Q: The target is the sporulation protein YqfC from Eubacteriales: MAIKAARAVELPIDFVAGMVHLDFSGNREVVVEGCRGVLEYDENIVCIDTGKMKVRFLGRDLAIRNYIDKSITVSGFINSVEFLT

The starting antibody Fv is: VH: EVQLVESGGGLVQPGGSLRLSCEASEITTLPYFDNWVRQAPGKGLEWVSIIHFDGKINYADSVKGRFTISRDNSKNTMYLQMNSLRAEDTAVYYCARRLLFQPIEFWGQGTLVTVSS VL: QSVLTQPPSVSAAPGQKVTISCSGSSSNIGRYDVSWYQQLPGTAPKLLIYDNDERPSGIPDRFSGSKSGTSATLGITGLQTGDEADYYCGTYDSSLNGMVFGGGTKLTVL

Modelled complex:
Amino acid sequence: MAIKAARAVELPIDFVAGMVHLDFSGNREVVVEGCRGVLEYDENIVCIDTGKMKVRFLGRDLAIRNYIDKSITVSGFINSVEFLT
Amino acid sequence: EVQLVESGGGLVQPGGSLRLSCEASEITTLPYFDNWVRQAPGKGLEWVSIIHFDGKINYADSVKGRFTISRDNSKNTMYLQMNSLRAEDTAVYYCARRLLFQPIEFWGQGTLVTVSS
Amino acid sequence: QSVLTQPPSVSAAPGQKVTISCSGSSSNIGRYDVSWYQQLPGTAPKLLIYDNDERPSGIPDRFSGSKSGTSATLGITGLQTGDEADYYCGTYDSSLNGMVFGGGTKLTVL
């Protein structure tokens, strides 16, 4: 539905269908879809650029796993999530 | 800007060995992939090997078992150990780095390896 | 035997337009984004196009890219003599777990 609406009004597909989607498994893993870049990366910080906003994960033992099709998995102990525009 | 500088090329006989180095001018914590890409004289680009930021490694079939890629983070340097060299390994060897999901890709100027009797 | 197929050469006069094709398969272009590289004589390759159709900073808009199915195309308009170079397409291949390149296309500006 959203993809059809985006095409009908000629919005960029990633503007509507590429909204940030986060799928948490507790505080140990999150799948982030719609990634356009990694801005910060170490064991305490992972900051992802998604185009519209940046998503910063803070914690410990953080690492990027799986990086396919503009999707990543961040694993570790996630203490906080910050949305930056 | 990150600059990549290859070294270690030279003339070697068939069956010999060389170790190439690729030193990066800056340290980055961002996830990246380092590649070796070679170009035989007058020919196109041929991918040789990749080492991922998480340590995964892959090789082209043509070099598998003879070449070993490695990285020493304390020296900000990537290596290519080349054993059992053949005439067809003669090429300019480039190192190239690409950041995950970003349009940033750096190439060194290359180092020449000549395998000849 | 390059995995991706490009024409070996193309030519056109200054100011004209050319296109360079790159044909692959479902294990590479059909699945992953395509990059294009420019290699001027005697120099290392340089990234020209990424993510099928995006330009890095500093690349003029007369360079363009597109992708359809298992094929990609590089377009160059307003040709200049400084555009004489070899051009390569490149992408990831899931069967090889590594990068693959086209055989290269020599552009001559006459």

A: Every structure and change in binding described here is predicted, not measured.

Q: The first step is L30V in the heavy chain (HC), with each chain numbered sequentially. HC Leu30, in CDR-H1, rests against the target's Leu39 and Glu40. What is your best estimate: does the mutation strengthen, weaken or preserve binding?

A: It strengthens it, by this estimate, and the variant becomes the working design. HC Val30 keeps target Leu39 and trades Glu40 for Val38. Elsewhere, HC Phe101 gains target Gly37 and HC Leu100 loses target Ile64. The shorter, branched side chain may sit more snugly on this hydrophobic stretch of strand.

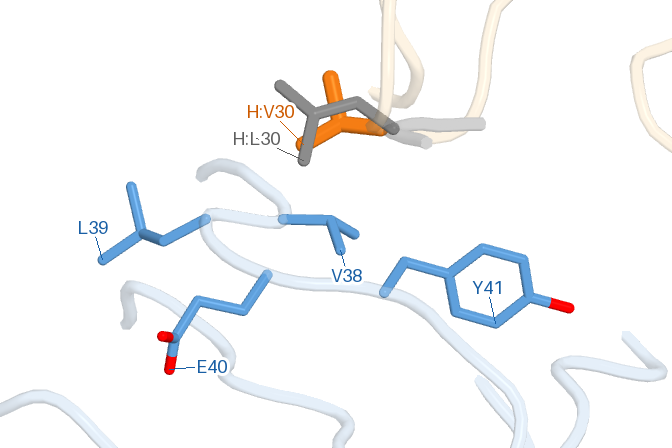
HC L30V beside target Val38, Leu39, Glu40 and Tyr41, with the old side chain gray, the new one orange and the target's residues blue. Each close-up shows one of several predicted models, with close polar atoms joined by dashes; the description keeps to bonds found in a majority of the models.

Q: HC Phe101, in CDR-H3, lies against target Cys35, Arg36, Gly37, Lys70 and Ile72. Is HC F101W a predicted improvement over the working design?

A: No, it's predicted to be a large setback. HC Trp101 loses target Arg36 but adds Val38, Tyr67 and Ser71, with a hydrogen bond to the Tyr67 backbone. HC Gln102 also gains one to the backbone of target Val38. These added contacts don't explain the loss, though the larger ring may fit only with strain.

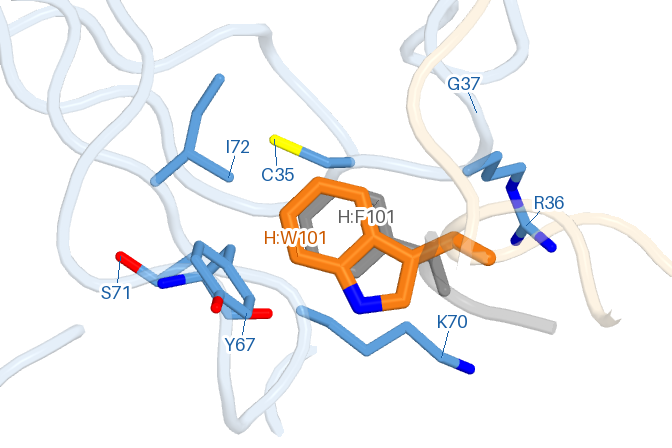
HC F101W among target Cys35, Arg36, Gly37, Tyr67, Lys70, Ser71 and Ile72.

Q: HC Phe53, in CDR-H2, nestles against target Tyr41, Ile64 and Tyr67. What is the net effect on binding of HC F53N?

A: A large net loss is predicted. The variant has no reliable modelled position on the target, so its contacts can't be described. A small, polar amide probably cannot replace a phenyl ring against two tyrosines and an isoleucine.

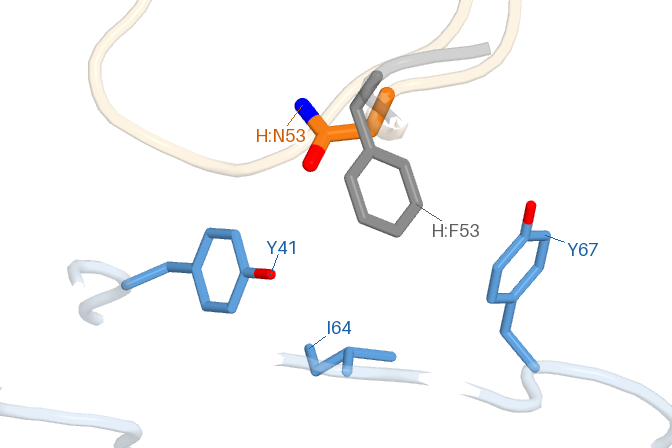
HC F53N overlaid on the working design's pose, with target Tyr41, Ile64 and Tyr67.

Q: Its neighbor HC Asp54 touches target Tyr67 and forms a hydrogen bond with it. Would you expect HC D54L to strengthen, weaken or preserve binding?

A: I'd expect it to weaken binding greatly. No trustworthy bound arrangement emerges. Leucine has roughly the shape of aspartate, but its side chain cannot form hydrogen bonds, so losing the polar link to Tyr67 is a plausible cause.

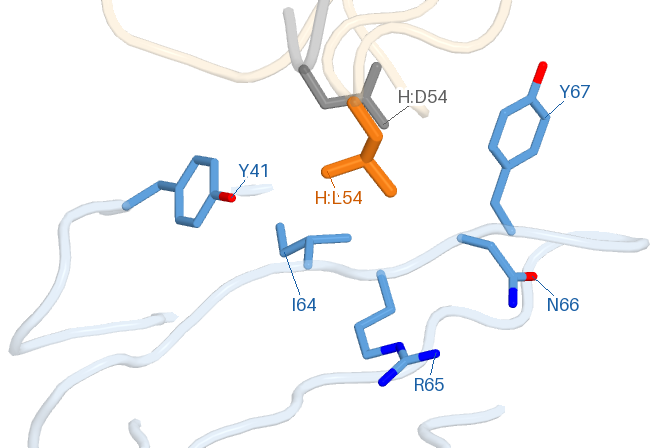
HC D54L near target Tyr41, Ile64, Arg65, Asn66 and Tyr67.

Q: Back at HC Phe53, with its ring against target Tyr41, Ile64 and Tyr67, does HC F53E improve on the working design?

A: No, its predicted binding is far worse, and the complex is too uncertain to read. Glutamate would put a charge on a largely hydrophobic patch, where shedding its water is likely to be costly.

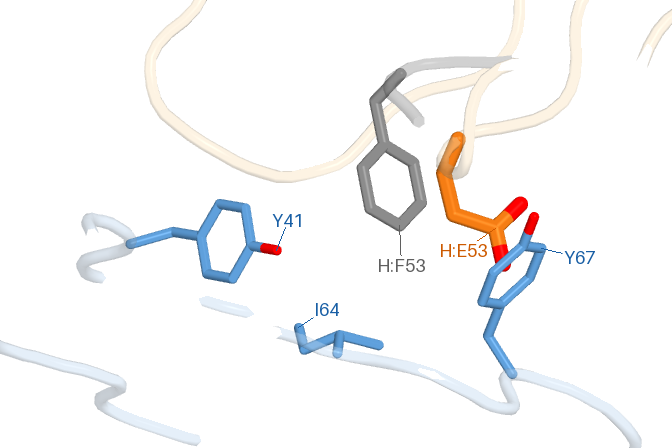
HC F53E superimposed on the working design's pose, with target Tyr41, Ile64 and Tyr67.

Q: HC Thr29, in CDR-H1, hydrogen-bonds to the backbone of target Tyr41 in the starting design, but only grazes that residue in the working design. What is the net effect of HC T29S?

A: Essentially no net effect is predicted, so threonine stays. HC Ser29 brushes Tyr41 just as lightly. Threonine's extra methyl group appears to contribute little at this edge of the interface.

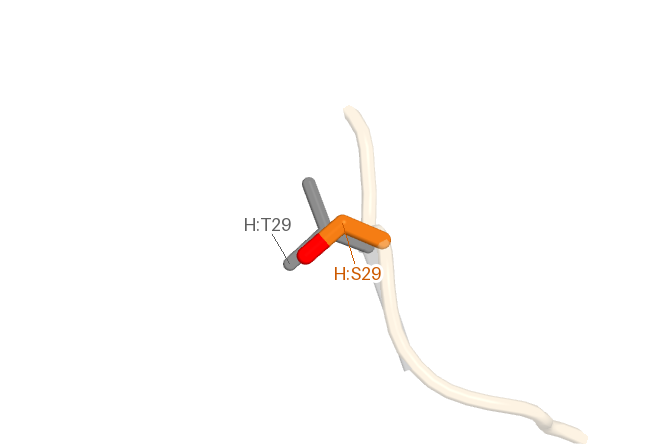
HC T29S, with no target residue near enough to be drawn.

Q: HC Pro31, in the same loop, sits against target Val38 and Tyr41. By your estimate, does HC P31R strengthen, weaken or preserve binding?

A: It weakens it sharply, by this estimate, and the antibody can't be placed with confidence. Proline offers a compact nonpolar surface and restrains the backbone. A long, charged arginine probably gives up both advantages.

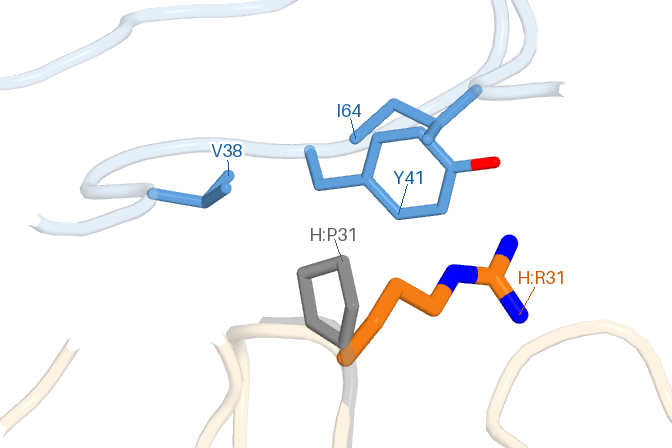
HC P31R laid over the working design's pose, with target Val38, Tyr41 and Ile64.

Q: HC F53H puts a different ring where HC Phe53 meets target Tyr41, Ile64 and Tyr67. Is that an improvement?

A: No, it's a long way backward in predicted binding, with no dependable pose to inspect. Histidine is aromatic, but smaller and more polar than phenylalanine, which suggests that a flat ring alone does not satisfy this patch.

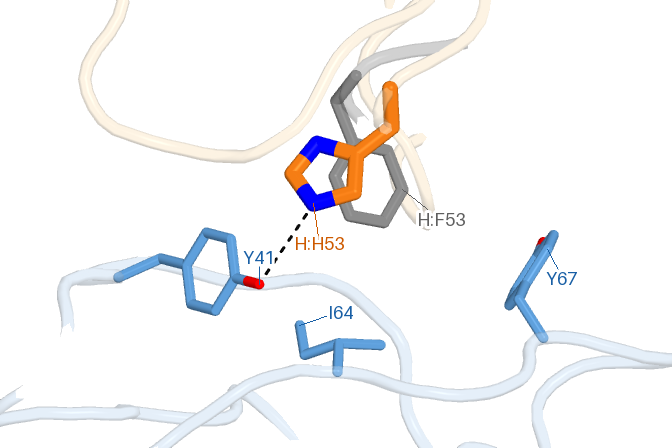
HC F53H beside target Tyr41, Ile64 and Tyr67.

Q: HC D54I replaces the aspartate that leans on and hydrogen-bonds to target Tyr67. What does that do to binding overall?

A: It gives a net loss, as modelled. HC Ile54 still touches Tyr67, but the hydrogen bond is gone, and HC Leu100 loses contact with target Val38. Nonpolar contact here apparently does not make up for the polar interaction.

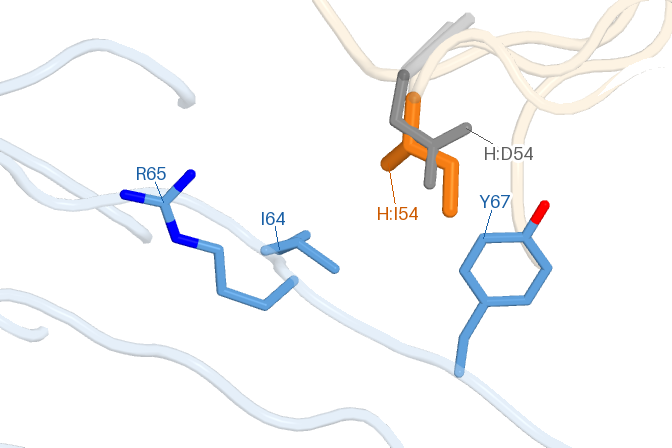
HC D54I with target Ile64, Arg65 and Tyr67, the earlier binder overlaid on the new pose.

Q: HC Gln102, in CDR-H3, makes only glancing contact with target Arg36. Do you estimate that HC Q102E strengthens, weakens or preserves binding?

A: It roughly preserves it, by this estimate, and the working design keeps glutamine. A negative charge near arginine might suggest a salt bridge, but HC Glu102 only skims Arg36 too. Opposite charges probably offer little unless the geometry brings them together.

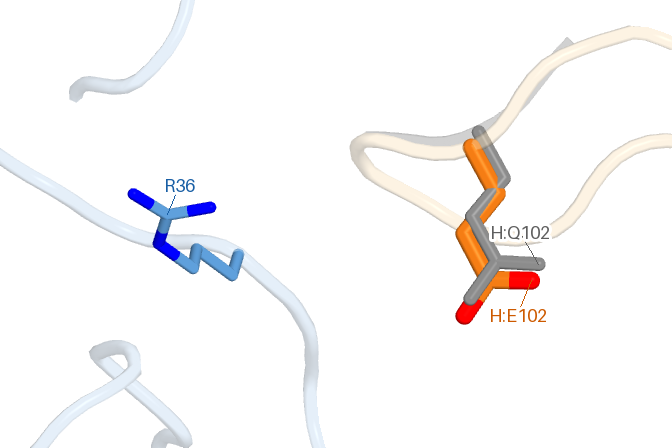
HC Q102E beside target Arg36.

Q: HC F53Y adds a hydroxyl to the ring that contacts target Tyr41, Ile64 and Tyr67. Is this variant better than the working design?

A: No, it's predicted to bind much less well. HC Tyr53 retains only target Tyr67, and HC Asp54 loses both its hydrogen bond and its packing with that residue, although HC Phe101 gains target Val38. There may be no room for the hydroxyl, so that the ring shifts and disturbs its neighbor. Together with asparagine, glutamate and histidine, this points to a site that suits a wholly nonpolar ring.

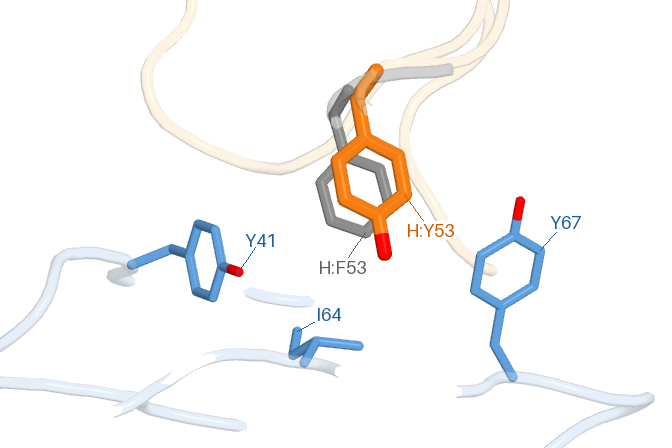
HC F53Y with target Tyr41, Ile64 and Tyr67.

Q: HC Phe101 spans target Cys35, Arg36, Gly37, Lys70 and Ile72. What is the net result of HC F101L?

A: A large net loss in computed binding. HC Leu101 keeps the first three, adds target Val38 and Tyr67, and forms a backbone-to-backbone hydrogen bond with Val38, but lets go of Lys70 and Ile72. HC Gln102 also bonds to the Val38 backbone, and HC Leu100 regains target Ile64. Meanwhile, HC Val30 loses target Leu39, and HC His52 loses its hydrogen bond and packing with target Tyr67. The smaller side chain seems to resettle CDR-H3 at the expense of the other loops.

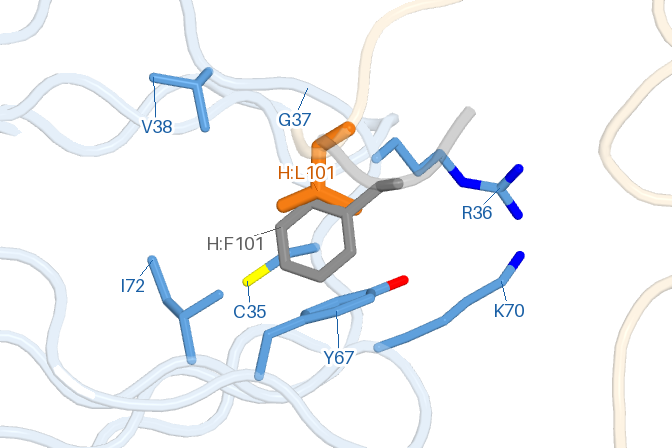
HC F101L among target Cys35, Arg36, Gly37, Val38, Tyr67, Lys70 and Ile72.

Q: HC F101R changes that same phenylalanine, which reaches from target Cys35 across to Lys70 and Ile72. Should binding strengthen, weaken or hold?

A: It weakens greatly in the prediction, which gives no convincing complex. A positive charge may be unwelcome near target Arg36 and Lys70. Since tryptophan and leucine also fare badly, phenylalanine's size and shape probably matter as well.

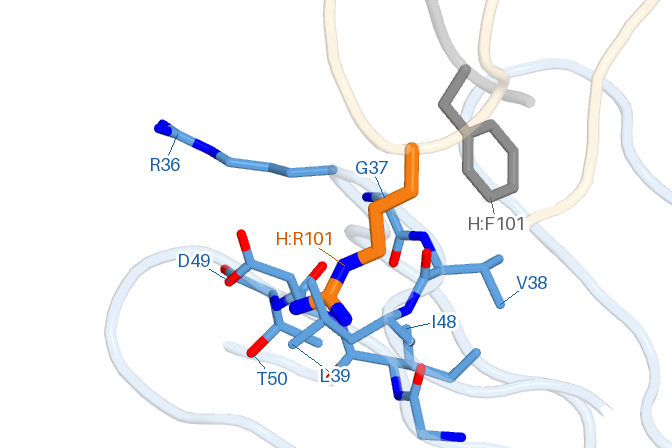
HC F101R overlaid on the working design's pose, with target Arg36 through Leu39 and Cys47 through Thr50.

Q: HC Thr29 is still only just in touch with target Tyr41. Is HC T29L an improvement over the working design?

A: Yes, a predicted improvement, and it joins HC L30V in the working design. HC Leu29 itself hardly reaches Tyr41. The contacts change at HC Phe101, which gains target Tyr67 and Ile68 while leaving Arg36 and Gly37. Leucine may alter how CDR-H1 sits and so how the antibody meets the target, but its own contacts don't explain the gain.

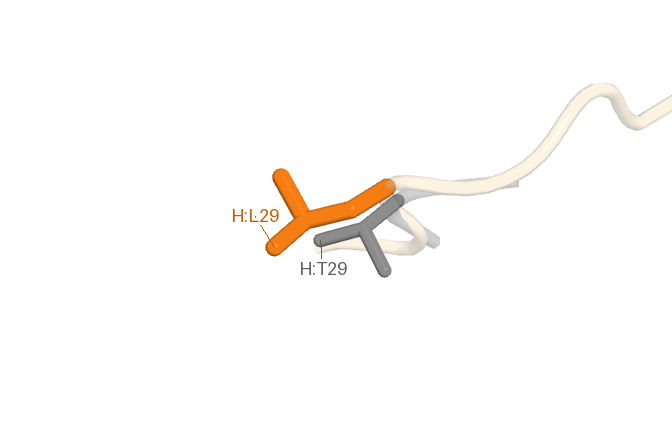
HC T29L, with no target residue close enough to appear.

Q: In the light chain (LC), Tyr32 of CDR-L1 lightly brushes target Asp69. What is the net effect of LC Y32R?

A: A large net loss is predicted. LC Arg32 forms no salt bridge with Asp69 and merely grazes target Ile68. HC Val30 loses a contact that the working design makes with target Glu40, and HC Phe101 loses those with target Ile68 and Ser71. The tyrosine may help support the heavy-chain loops despite having little direct contact.

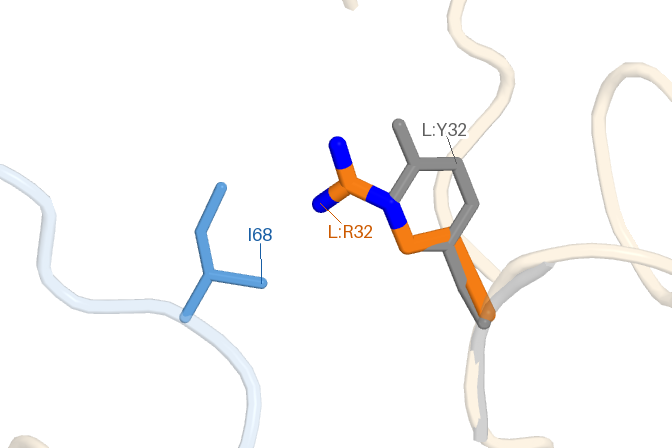
LC Y32R near target Ile68, with the earlier binder laid over the new pose.

Q: HC Lys56, in CDR-H2, sits at the fringe of target Tyr67. What is your estimate for HC K56W: stronger, weaker or unchanged binding?

A: Much weaker, by this estimate, and the bound position is uncertain. Lysine's slight contact doesn't account for so large an effect. A bulky indole might crowd the CDR-H2 residues gathered around Tyr67.

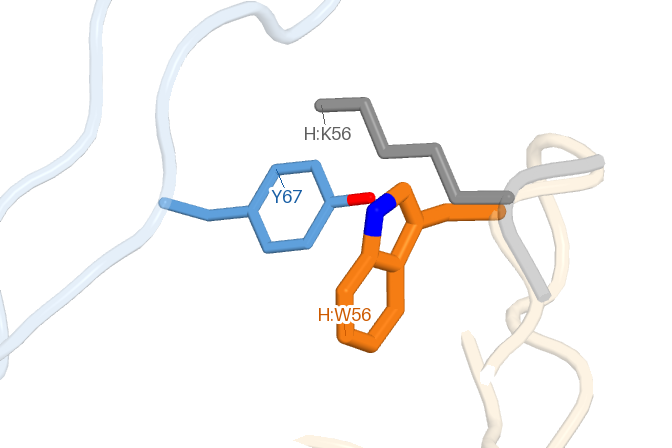
HC K56W superimposed on the working design's pose, with target Tyr67.

Q: HC D54S puts a small polar residue where aspartate touches and hydrogen-bonds to target Tyr67. Does it improve on the working design?

A: No, it's a major setback in predicted binding, with no reliable pose. Serine can form hydrogen bonds, but it is shorter and uncharged. With leucine and isoleucine also losing ground, the position seems to depend on the reach or charge of aspartate's carboxylate.

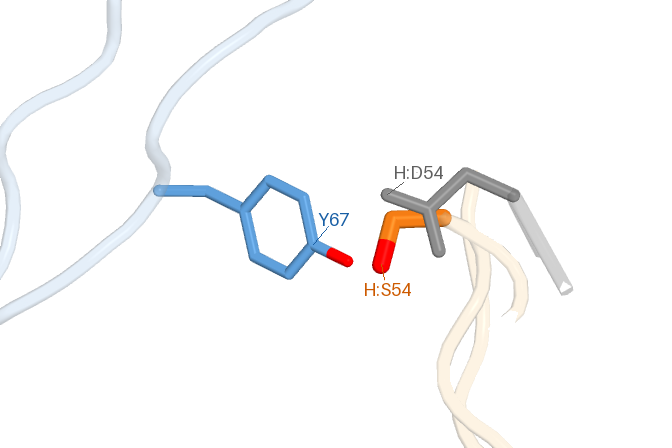
HC D54S laid over the working design's pose, with target Tyr67.

Q: Which design comes out best overall?

A: The one carrying HC L30V+T29L, which is predicted to bind far better than the starting design and has a confidently modelled interface. Its sequence is: VH: EVQLVESGGGLVQPGGSLRLSCEASEITLVPYFDNWVRQAPGKGLEWVSIIHFDGKINYADSVKGRFTISRDNSKNTMYLQMNSLRAEDTAVYYCARRLLFQPIEFWGQGTLVTVSS VL: QSVLTQPPSVSAAPGQKVTISCSGSSSNIGRYDVSWYQQLPGTAPKLLIYDNDERPSGIPDRFSGSKSGTSATLGITGLQTGDEADYYCGTYDSSLNGMVFGGGTKLTVL

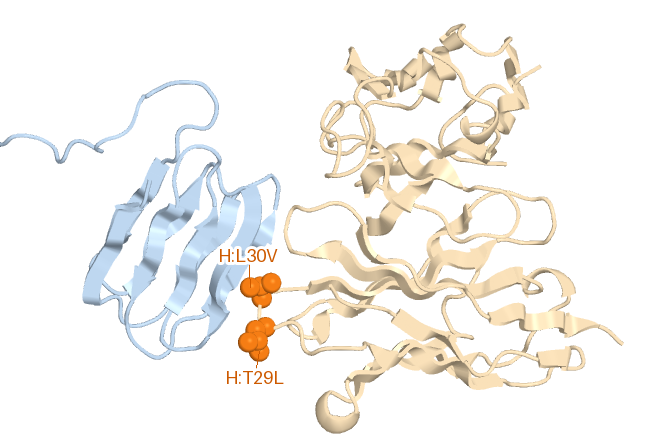
The whole final complex, with the target pale blue, the binder pale orange, and the side chains of HC Leu29 and Val30 as orange spheres.

Q: What does this target want from a binder?

A: The predictions favor surrounding target Tyr67. HC Phe33, Phe53, Leu100 and Phe101 lie against it, while HC His52 and Asp54 supply hydrogen bonds. Among the residues tried, phenylalanine is preferred at HC position 53, where it also covers target Tyr41 and Ile64, and at HC position 101, where it also meets target Cys35, Ile68, Lys70, Ser71 and Ile72. Aspartate is preferred at HC position 54.

Along the target strand from Val38 to Tyr41, the predictions favor compact nonpolar residues, HC Val30 and Pro31, with HC Leu29 probably helping indirectly. A salt bridge from LC Asp33 to target Lys70 and a hydrogen bond from HC Gln102 to the backbone of target Arg36 complete the modelled interface.

They argue against resizing HC Phe53 or Phe101 or making either more polar, against removing the carboxylate of HC Asp54, and against putting arginine in place of HC Pro31. They also counsel care at the rim, where LC Tyr32 and HC Lys56 scarcely meet the target, yet the mutation tried at each carries a heavy predicted cost.